A binder at this site on an actinomycete NAD(+) diphosphatase had to suit two kinds of surface at once. Proline-rich loops and aromatic rings offered nonpolar contact, while the charged and polar groups between them needed either a partner or access to water. Every structure and outcome described here was computed, and none rests on a binding measurement.

Target sequence: MTDFGLVRTPTFAGAALVRDEPQRQDPDRQKEGWATARVIVVDDEGRAPVVWPDPPPTAEAPAGPWLWTRVGAELAGAPPADALLLGEVDGIAHWAVRGERERAAVGDDPAVRWSNLAVVGAELGPHDSALLAAAVALLGWHERARFCARDGSPTRLINAGWARVCEAESHEEYPRTDPAVIVLVHDGADRMLLGRHRNWPAGRFSVLAGFVEAGESLEACVAREIAEEVGIDVTDIRYLGSQAWPFPRSLMIGYHAVADPEQPLRLDETEICEAMWLTRDDLRTALARGDWRASPGAAGSTGGSTASTGSSGLSGRGEALGEAVPVRLPGPISIARNMIDSWVAAG

Starting minibinder, 89 residues: MTDKELLQALLNDEKFAARFEKLSGGISPREVERRLRARGLSDKMIYLALMEGFEILGIASYMSPAARRDFMNQVIESYVDRAKRYGNN

The starting binder made most of its contacts through helices 4 and 5. Helix 4 lay against target residues including Pro201, Arg204, Trp245 and Arg328, and helix 5 ran past the target's Arg47, Asn116, Arg113 and Glu123. Each design was made from the best design so far and compared with it. Throughout, mutated residues belong to the binder and their contact partners to the target.

Met51 to Ser in helix 4, with Arg82 to Glu in helix 5, was predicted to be deleterious. Met51 had rested against Pro201, Arg204 and Arg328, whereas serine offered only a hydrogen bond to Arg328. Position 82 stayed against Trp292, but its salt bridge with Glu123 became a close approach of two negative charges, and the binder shifted. Lost packing and repulsion were both plausible causes.

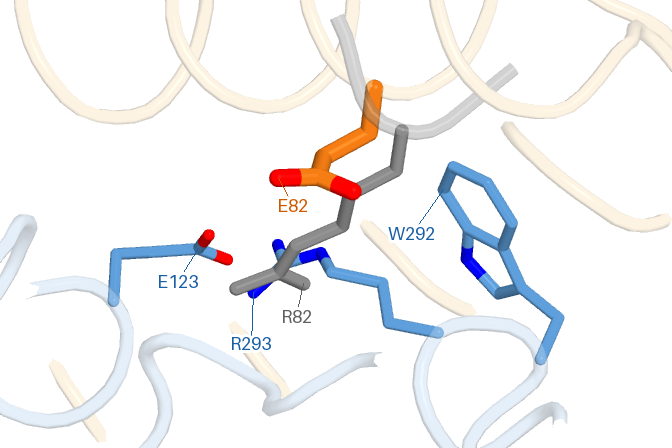
Arg82 to Glu, with the old side chain in gray, the new one in orange, and target residues Glu123, Trp292 and Arg293 in blue. Each close-up shows one of several predicted models, with close polar atoms joined by dashes; some don't hold up in repeat predictions, and the text doesn't count them.

Asp3 to Gln, Met51 to Arg and Glu55 to Tyr together greatly reduced predicted binding. Asp3, in helix 1, had only grazed Arg289, but Glu55, in helix 4, had formed a salt bridge with Arg204 and a hydrogen bond to the Gly331 backbone. The variant could not be placed reliably, so its contacts were unknown. Removing an acid and adding a base beside two target arginines may have been electrostatically costly.

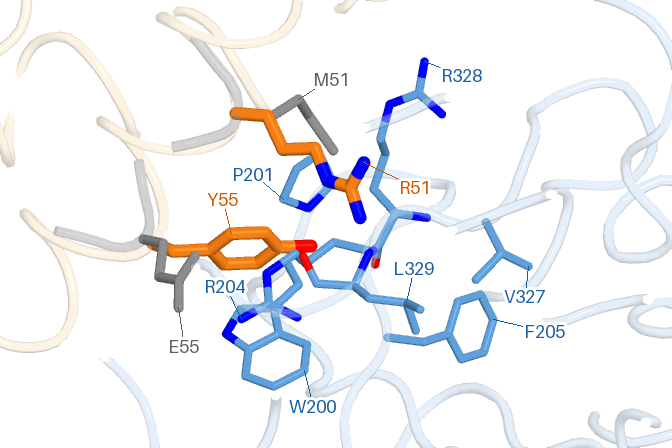
Glu55 to Tyr and Met51 to Arg, laid onto the earlier design's pose, with target residues including Pro201, Arg204 and Arg328.

The combination of Leu6 to Asp in helix 1 and Ala67 to Gln in helix 5 was predicted to be strongly deleterious. Leu6 had lain against Pro326 and Ala67 against Glu45, and no dependable model of the new complex emerged. A carboxylate is a poor substitute for leucine against a proline ring, although the added bulk at position 67 could also have contributed.

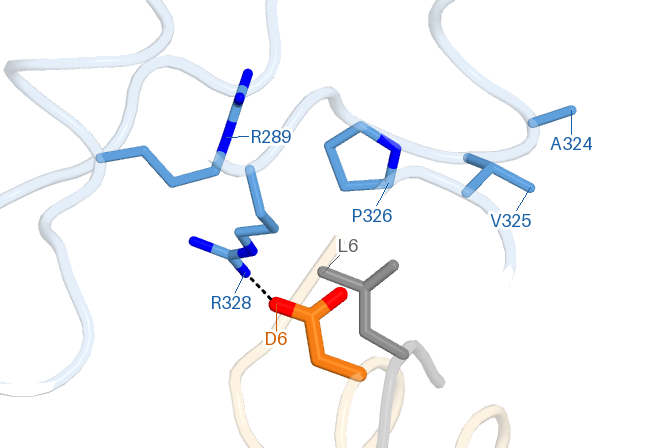
Leu6 to Asp, with target residues including Ala324, Val325 and Pro326.

With Phe54 to Met in helix 4 and Gln74 to Glu in helix 5, predicted binding was essentially unchanged. The phenyl ring had covered Asn199, Trp200 and Pro201, while methionine only brushed Pro201. Glu74 kept the contacts with Ser115 and Val119 and the hydrogen bond to the Asn116 backbone, and added packing against Asn116. The binder shifted, and its Asp70 lost a salt bridge with Arg47 and approached the like-charged Glu45. The contacts did not explain why these losses were tolerated.

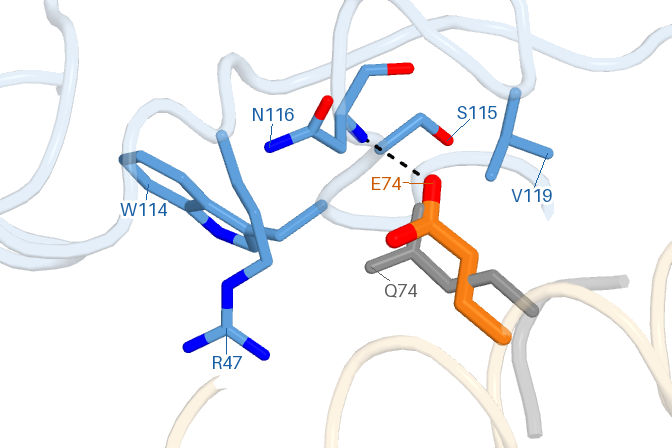
Gln74 to Glu, with target residues including Ser115, Asn116 and Val119.

Leu48 to Val in helix 4, paired with Phe71 to Tyr in helix 5, reduced predicted binding. The shorter valine still reached Arg328 but no longer met Trp292. Tyr71 extended its contact from Asn116 to Ala118 and Val119. The cost may have come from the lost tryptophan contact or from placing a hydroxyl near nonpolar side chains.

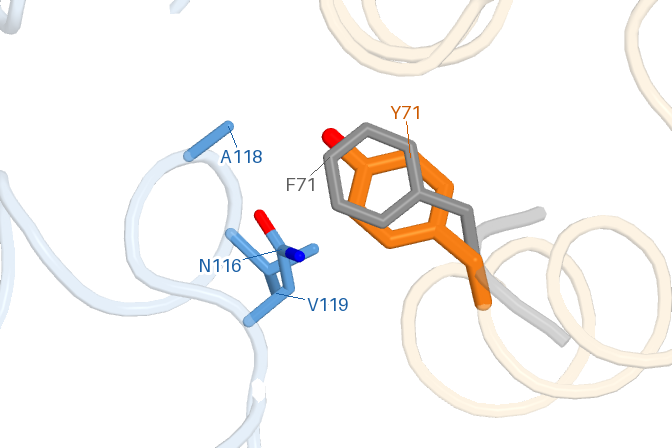
Phe71 to Tyr, with target residues Asn116, Ala118 and Val119.

Asn89 to Trp, at the binder's C terminus, was predicted to be neutral. Asparagine had scarcely reached Ala294, and tryptophan found no consistent partner, although binder Arg85 gained contact with Pro57. A large ring apparently added little without a surface to settle on. The starting sequence remained the best design so far.

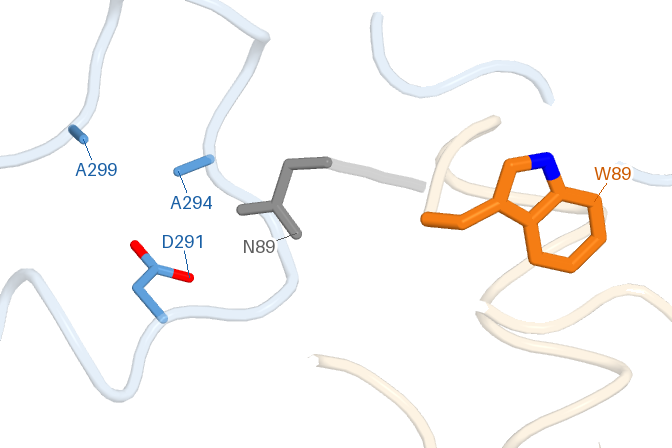
Asn89 to Trp, with target residues Asp291, Ala294 and Ala299.

Met63 to Gln, in the loop after helix 4, and Asp81 to Tyr, in helix 5, were jointly predicted to be beneficial. Gln63 retained little of methionine's contact with Glu45. Position 81 exchanged a salt bridge with Arg113 for packing against Trp52, Pro56 and Pro65, whose rings suit an aromatic partner. The binder also shifted, so that its Glu52 and Gln74 gained hydrogen bonds to Trp292 and Asn116, respectively, and its Glu77 took over the bridge to Arg113. The tyrosine was a plausible contributor but was not tested alone. Both mutations were carried forward.

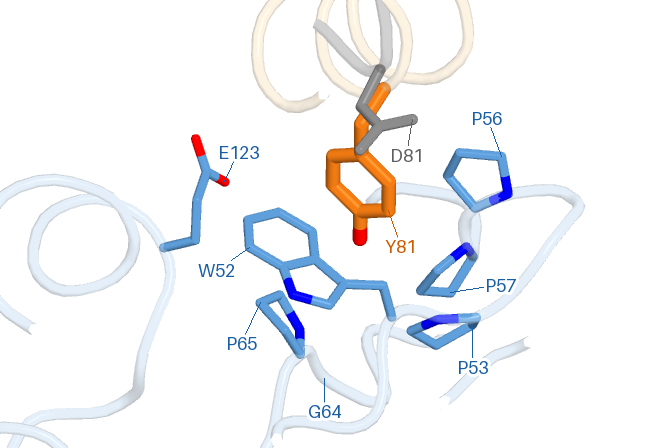
Asp81 to Tyr, with target residues including Trp52, Pro56 and Pro65.

Phe71 to Gln left predicted binding about the same. Glutamine lay against Asn116 as phenylalanine had, suggesting that this contact did not require a ring. Elsewhere, binder Gln63 and Tyr81 gained hydrogen bonds to the target backbone, perhaps offsetting losses that included the Glu52 and Glu77 interactions just described. The mutation was not kept.

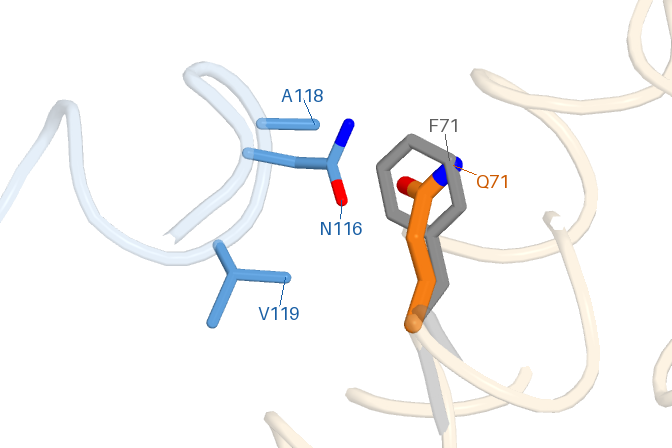
Phe71 to Gln, with target residues Asn116, Ala118 and Val119.

Gly58 to Glu, in helix 4, improved predicted binding. Glycine had made no lasting contact, whereas glutamate formed a hydrogen bond with Trp200 and a salt bridge with Arg204. Because this mutation stood alone, the gain could be assigned to it, and probably arose from a carboxylate meeting both a hydrogen-bond donor and a positive charge. It came despite the loss of the bridge between binder Glu77 and target Arg113. This became the best design so far.

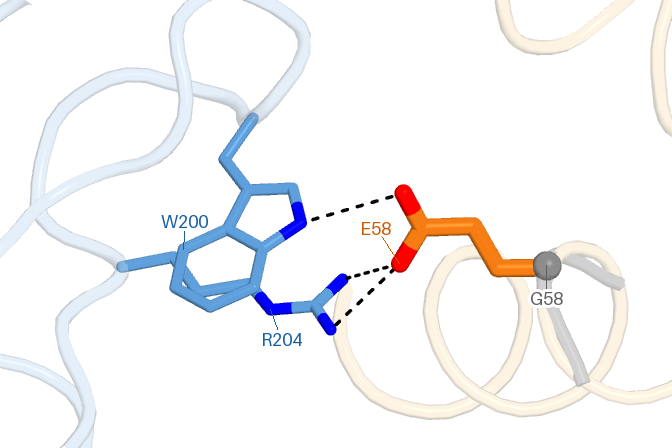
Gly58 to Glu, with target residues Trp200 and Arg204.

A design combining Ala60 to Val in helix 4 with Phe71 to Val and Arg85 to Trp in helix 5 showed improved predicted binding. Val60 came just within reach of Asn116 and Ala118, where alanine had lacked a regular partner, and Val71 preserved the contact with Asn116. Arg85 had touched Pro56 and Pro57 and hydrogen-bonded to the Pro57 and Gly64 backbones; tryptophan instead lay along Asp54, Pro55 and Pro56. Binder Ile59 gained contact with Ala118, and binder Gln63 and Tyr81 bonded to the target backbone, although Tyr81 left Pro56 and Pro65. No single mutation could be credited, and all three were carried forward.

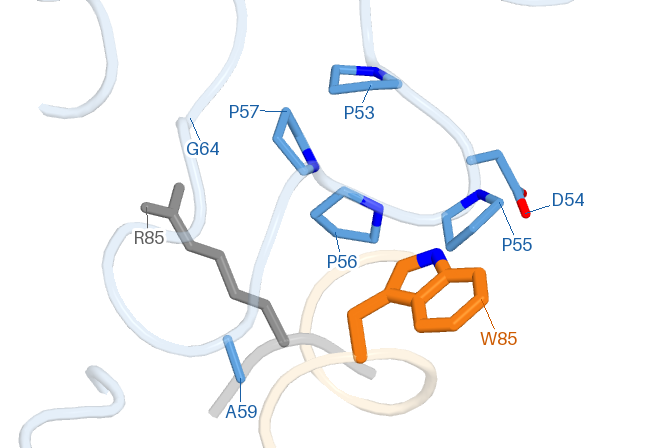
Arg85 to Trp, with target residues including Asp54, Pro55, Pro56 and Pro57.

Ile59 to Leu in helix 4, with Glu77 to Val and Arg82 to Glu in helix 5, was predicted to be deleterious. Leucine retained the contacts with Ala118, Trp245 and Phe247, and position 77 remained marginal to Arg113. Glu82 again placed an acid beside Glu123, and this time left Trp292. New salt bridges from binder Glu82 and Glu52 to Arg293 did not rescue the design. The charge reversal, shared with an earlier unfavorable design, was the likeliest cause.

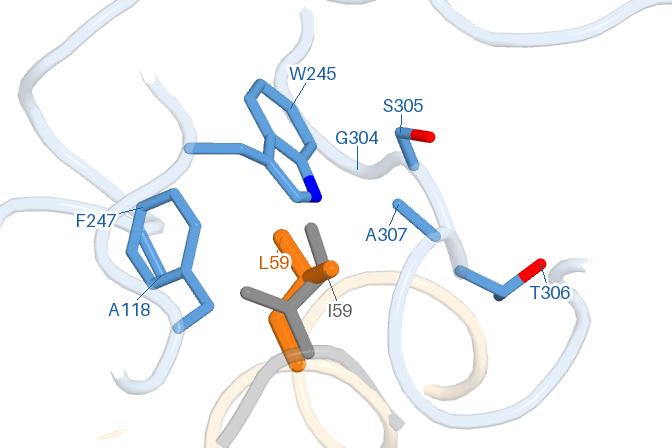
Ile59 to Leu, with target residues including Ala118, Trp245 and Phe247.

Met51 to Tyr was predicted to be neutral. Methionine had by now been resting on Pro201 and Arg328. Tyrosine kept Arg328 and traded Pro201 for Arg204, including a hydrogen bond to its backbone. The exchange seemed roughly even, and methionine was retained.

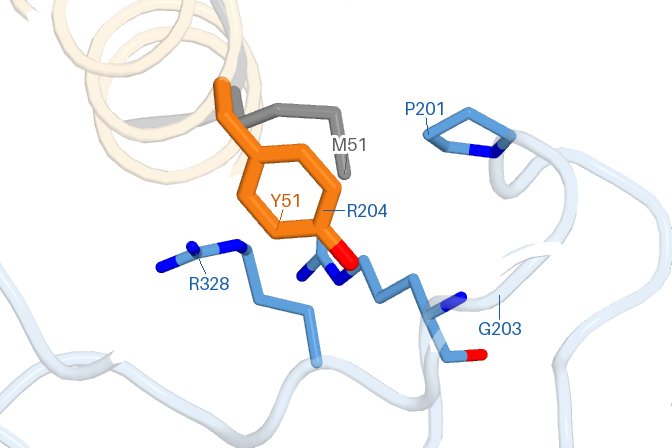
Met51 to Tyr, with target residues Pro201, Gly203, Arg204 and Arg328.

After Met72 to Ile and Trp85 to Arg, both in helix 5, predicted binding was effectively unchanged. Neither residue at position 72 engaged the target consistently. The restored arginine gave up Asp54 and Pro55, but lay on Pro56 and Pro57 and bonded to the backbones of Pro57, Ala61 and Gly64. This loop appeared to accept either side chain, which cautioned against attributing the earlier gain to tryptophan alone. Neither mutation was adopted.

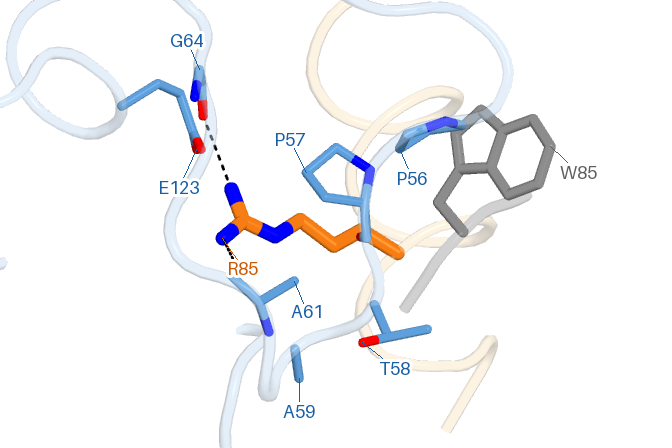
Trp85 to Arg, with target residues including Pro56, Pro57, Ala61 and Gly64.

Leu48 to Tyr, Glu58 to Phe and Val71 to Leu together reduced predicted binding. Tyr48 kept Trp292 and added Arg328 and a hydrogen bond to the Arg289 backbone, while Leu71 reached Val119 as well as Asn116. Phe58 lay against Trp200 but could supply neither glutamate's hydrogen bond nor its salt bridge. That loss was a plausible cause, even though binder Glu55 now paired with Arg204, but the larger side chains at positions 48 and 71 could not be ruled out.

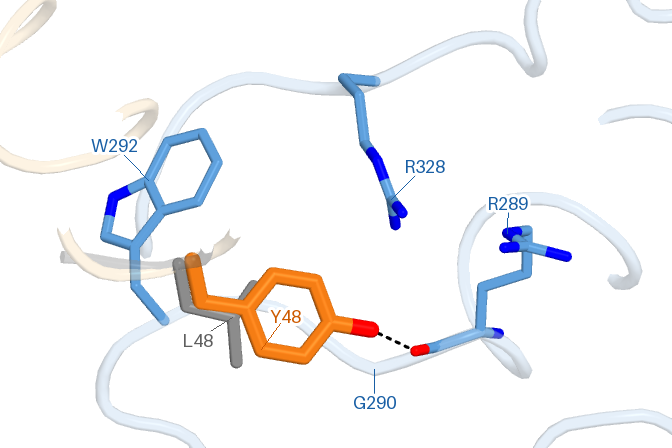
Leu48 to Tyr, with target residues Arg289, Gly290, Trp292 and Arg328.

Arg19 to Lys in helix 2, combined with Phe54 to Val and Tyr81 to Leu, was predicted to be deleterious. Lys19 turned a faint contact with Asn199 into a backbone hydrogen bond. Val54, however, lost Trp200 and Pro201, and binder Glu58 lost its bond to Trp200. Leu81 kept Trp52 but gave up both packing and hydrogen bonding with Pro53. Methionine had been tolerated at position 54 in another background, so the cost may have reflected the loss of Tyr81 or the short, branched shape of valine.

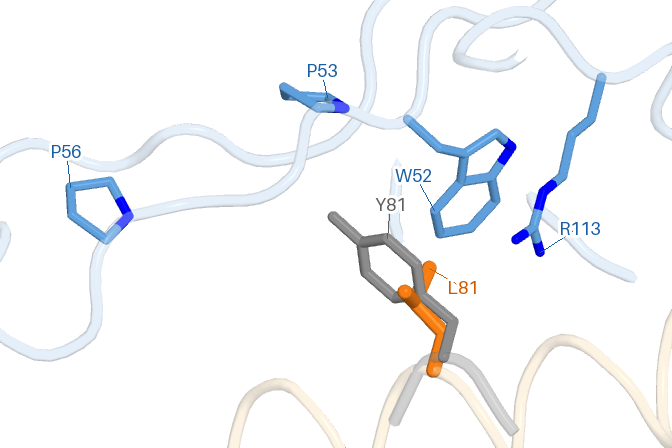
Tyr81 to Leu, with target residues Trp52, Pro53, Pro56 and Arg113.

The best design overall carried Gly58 to Glu, Ala60 to Val, Met63 to Gln, Phe71 to Val, Asp81 to Tyr and Arg85 to Trp. Its predicted binding was greatly improved over the start, and its interface was modelled with confidence.

Its sequence was: MTDKELLQALLNDEKFAARFEKLSGGISPREVERRLRARGLSDKMIYLALMEGFEILEIVSYQSPAARRDVMNQVIESYVYRAKWYGNN

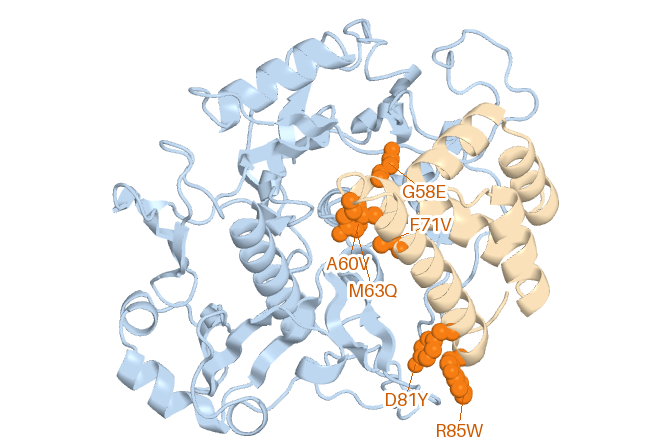
The whole final complex, with the target in pale blue, the binder in pale orange and the side chains that differ from the start as orange spheres.

Overall, the predictions favored a binder that complemented the target's charges and covered its rings. On helix 4, the clearest preference was for glutamate at position 58, facing target Trp200 and Arg204. It was accompanied by Glu55 at the target's Gly331 backbone and by nonpolar side chains: Leu48 against Trp292, methionine or tyrosine at 51 against Arg328, Phe54 against Trp200 and Pro201, and Ile59 against Trp245 and Phe247. On helix 5, the favored designs placed a hydrogen-bonding residue at 74 beside the target's Asn116 backbone, tyrosine at 81 against Trp52 and Pro53, and arginine at 82 opposite Glu123. Position 71 accepted phenylalanine, glutamine or valine, and position 85 either tryptophan or arginine. On evidence from combined mutations only, the predictions disfavored an acid at 6 or 82, serine or arginine at 51, loss of the acids at 55 and 58, replacement of Leu48, and exchange of the rings at 54 and 81 for smaller branched side chains.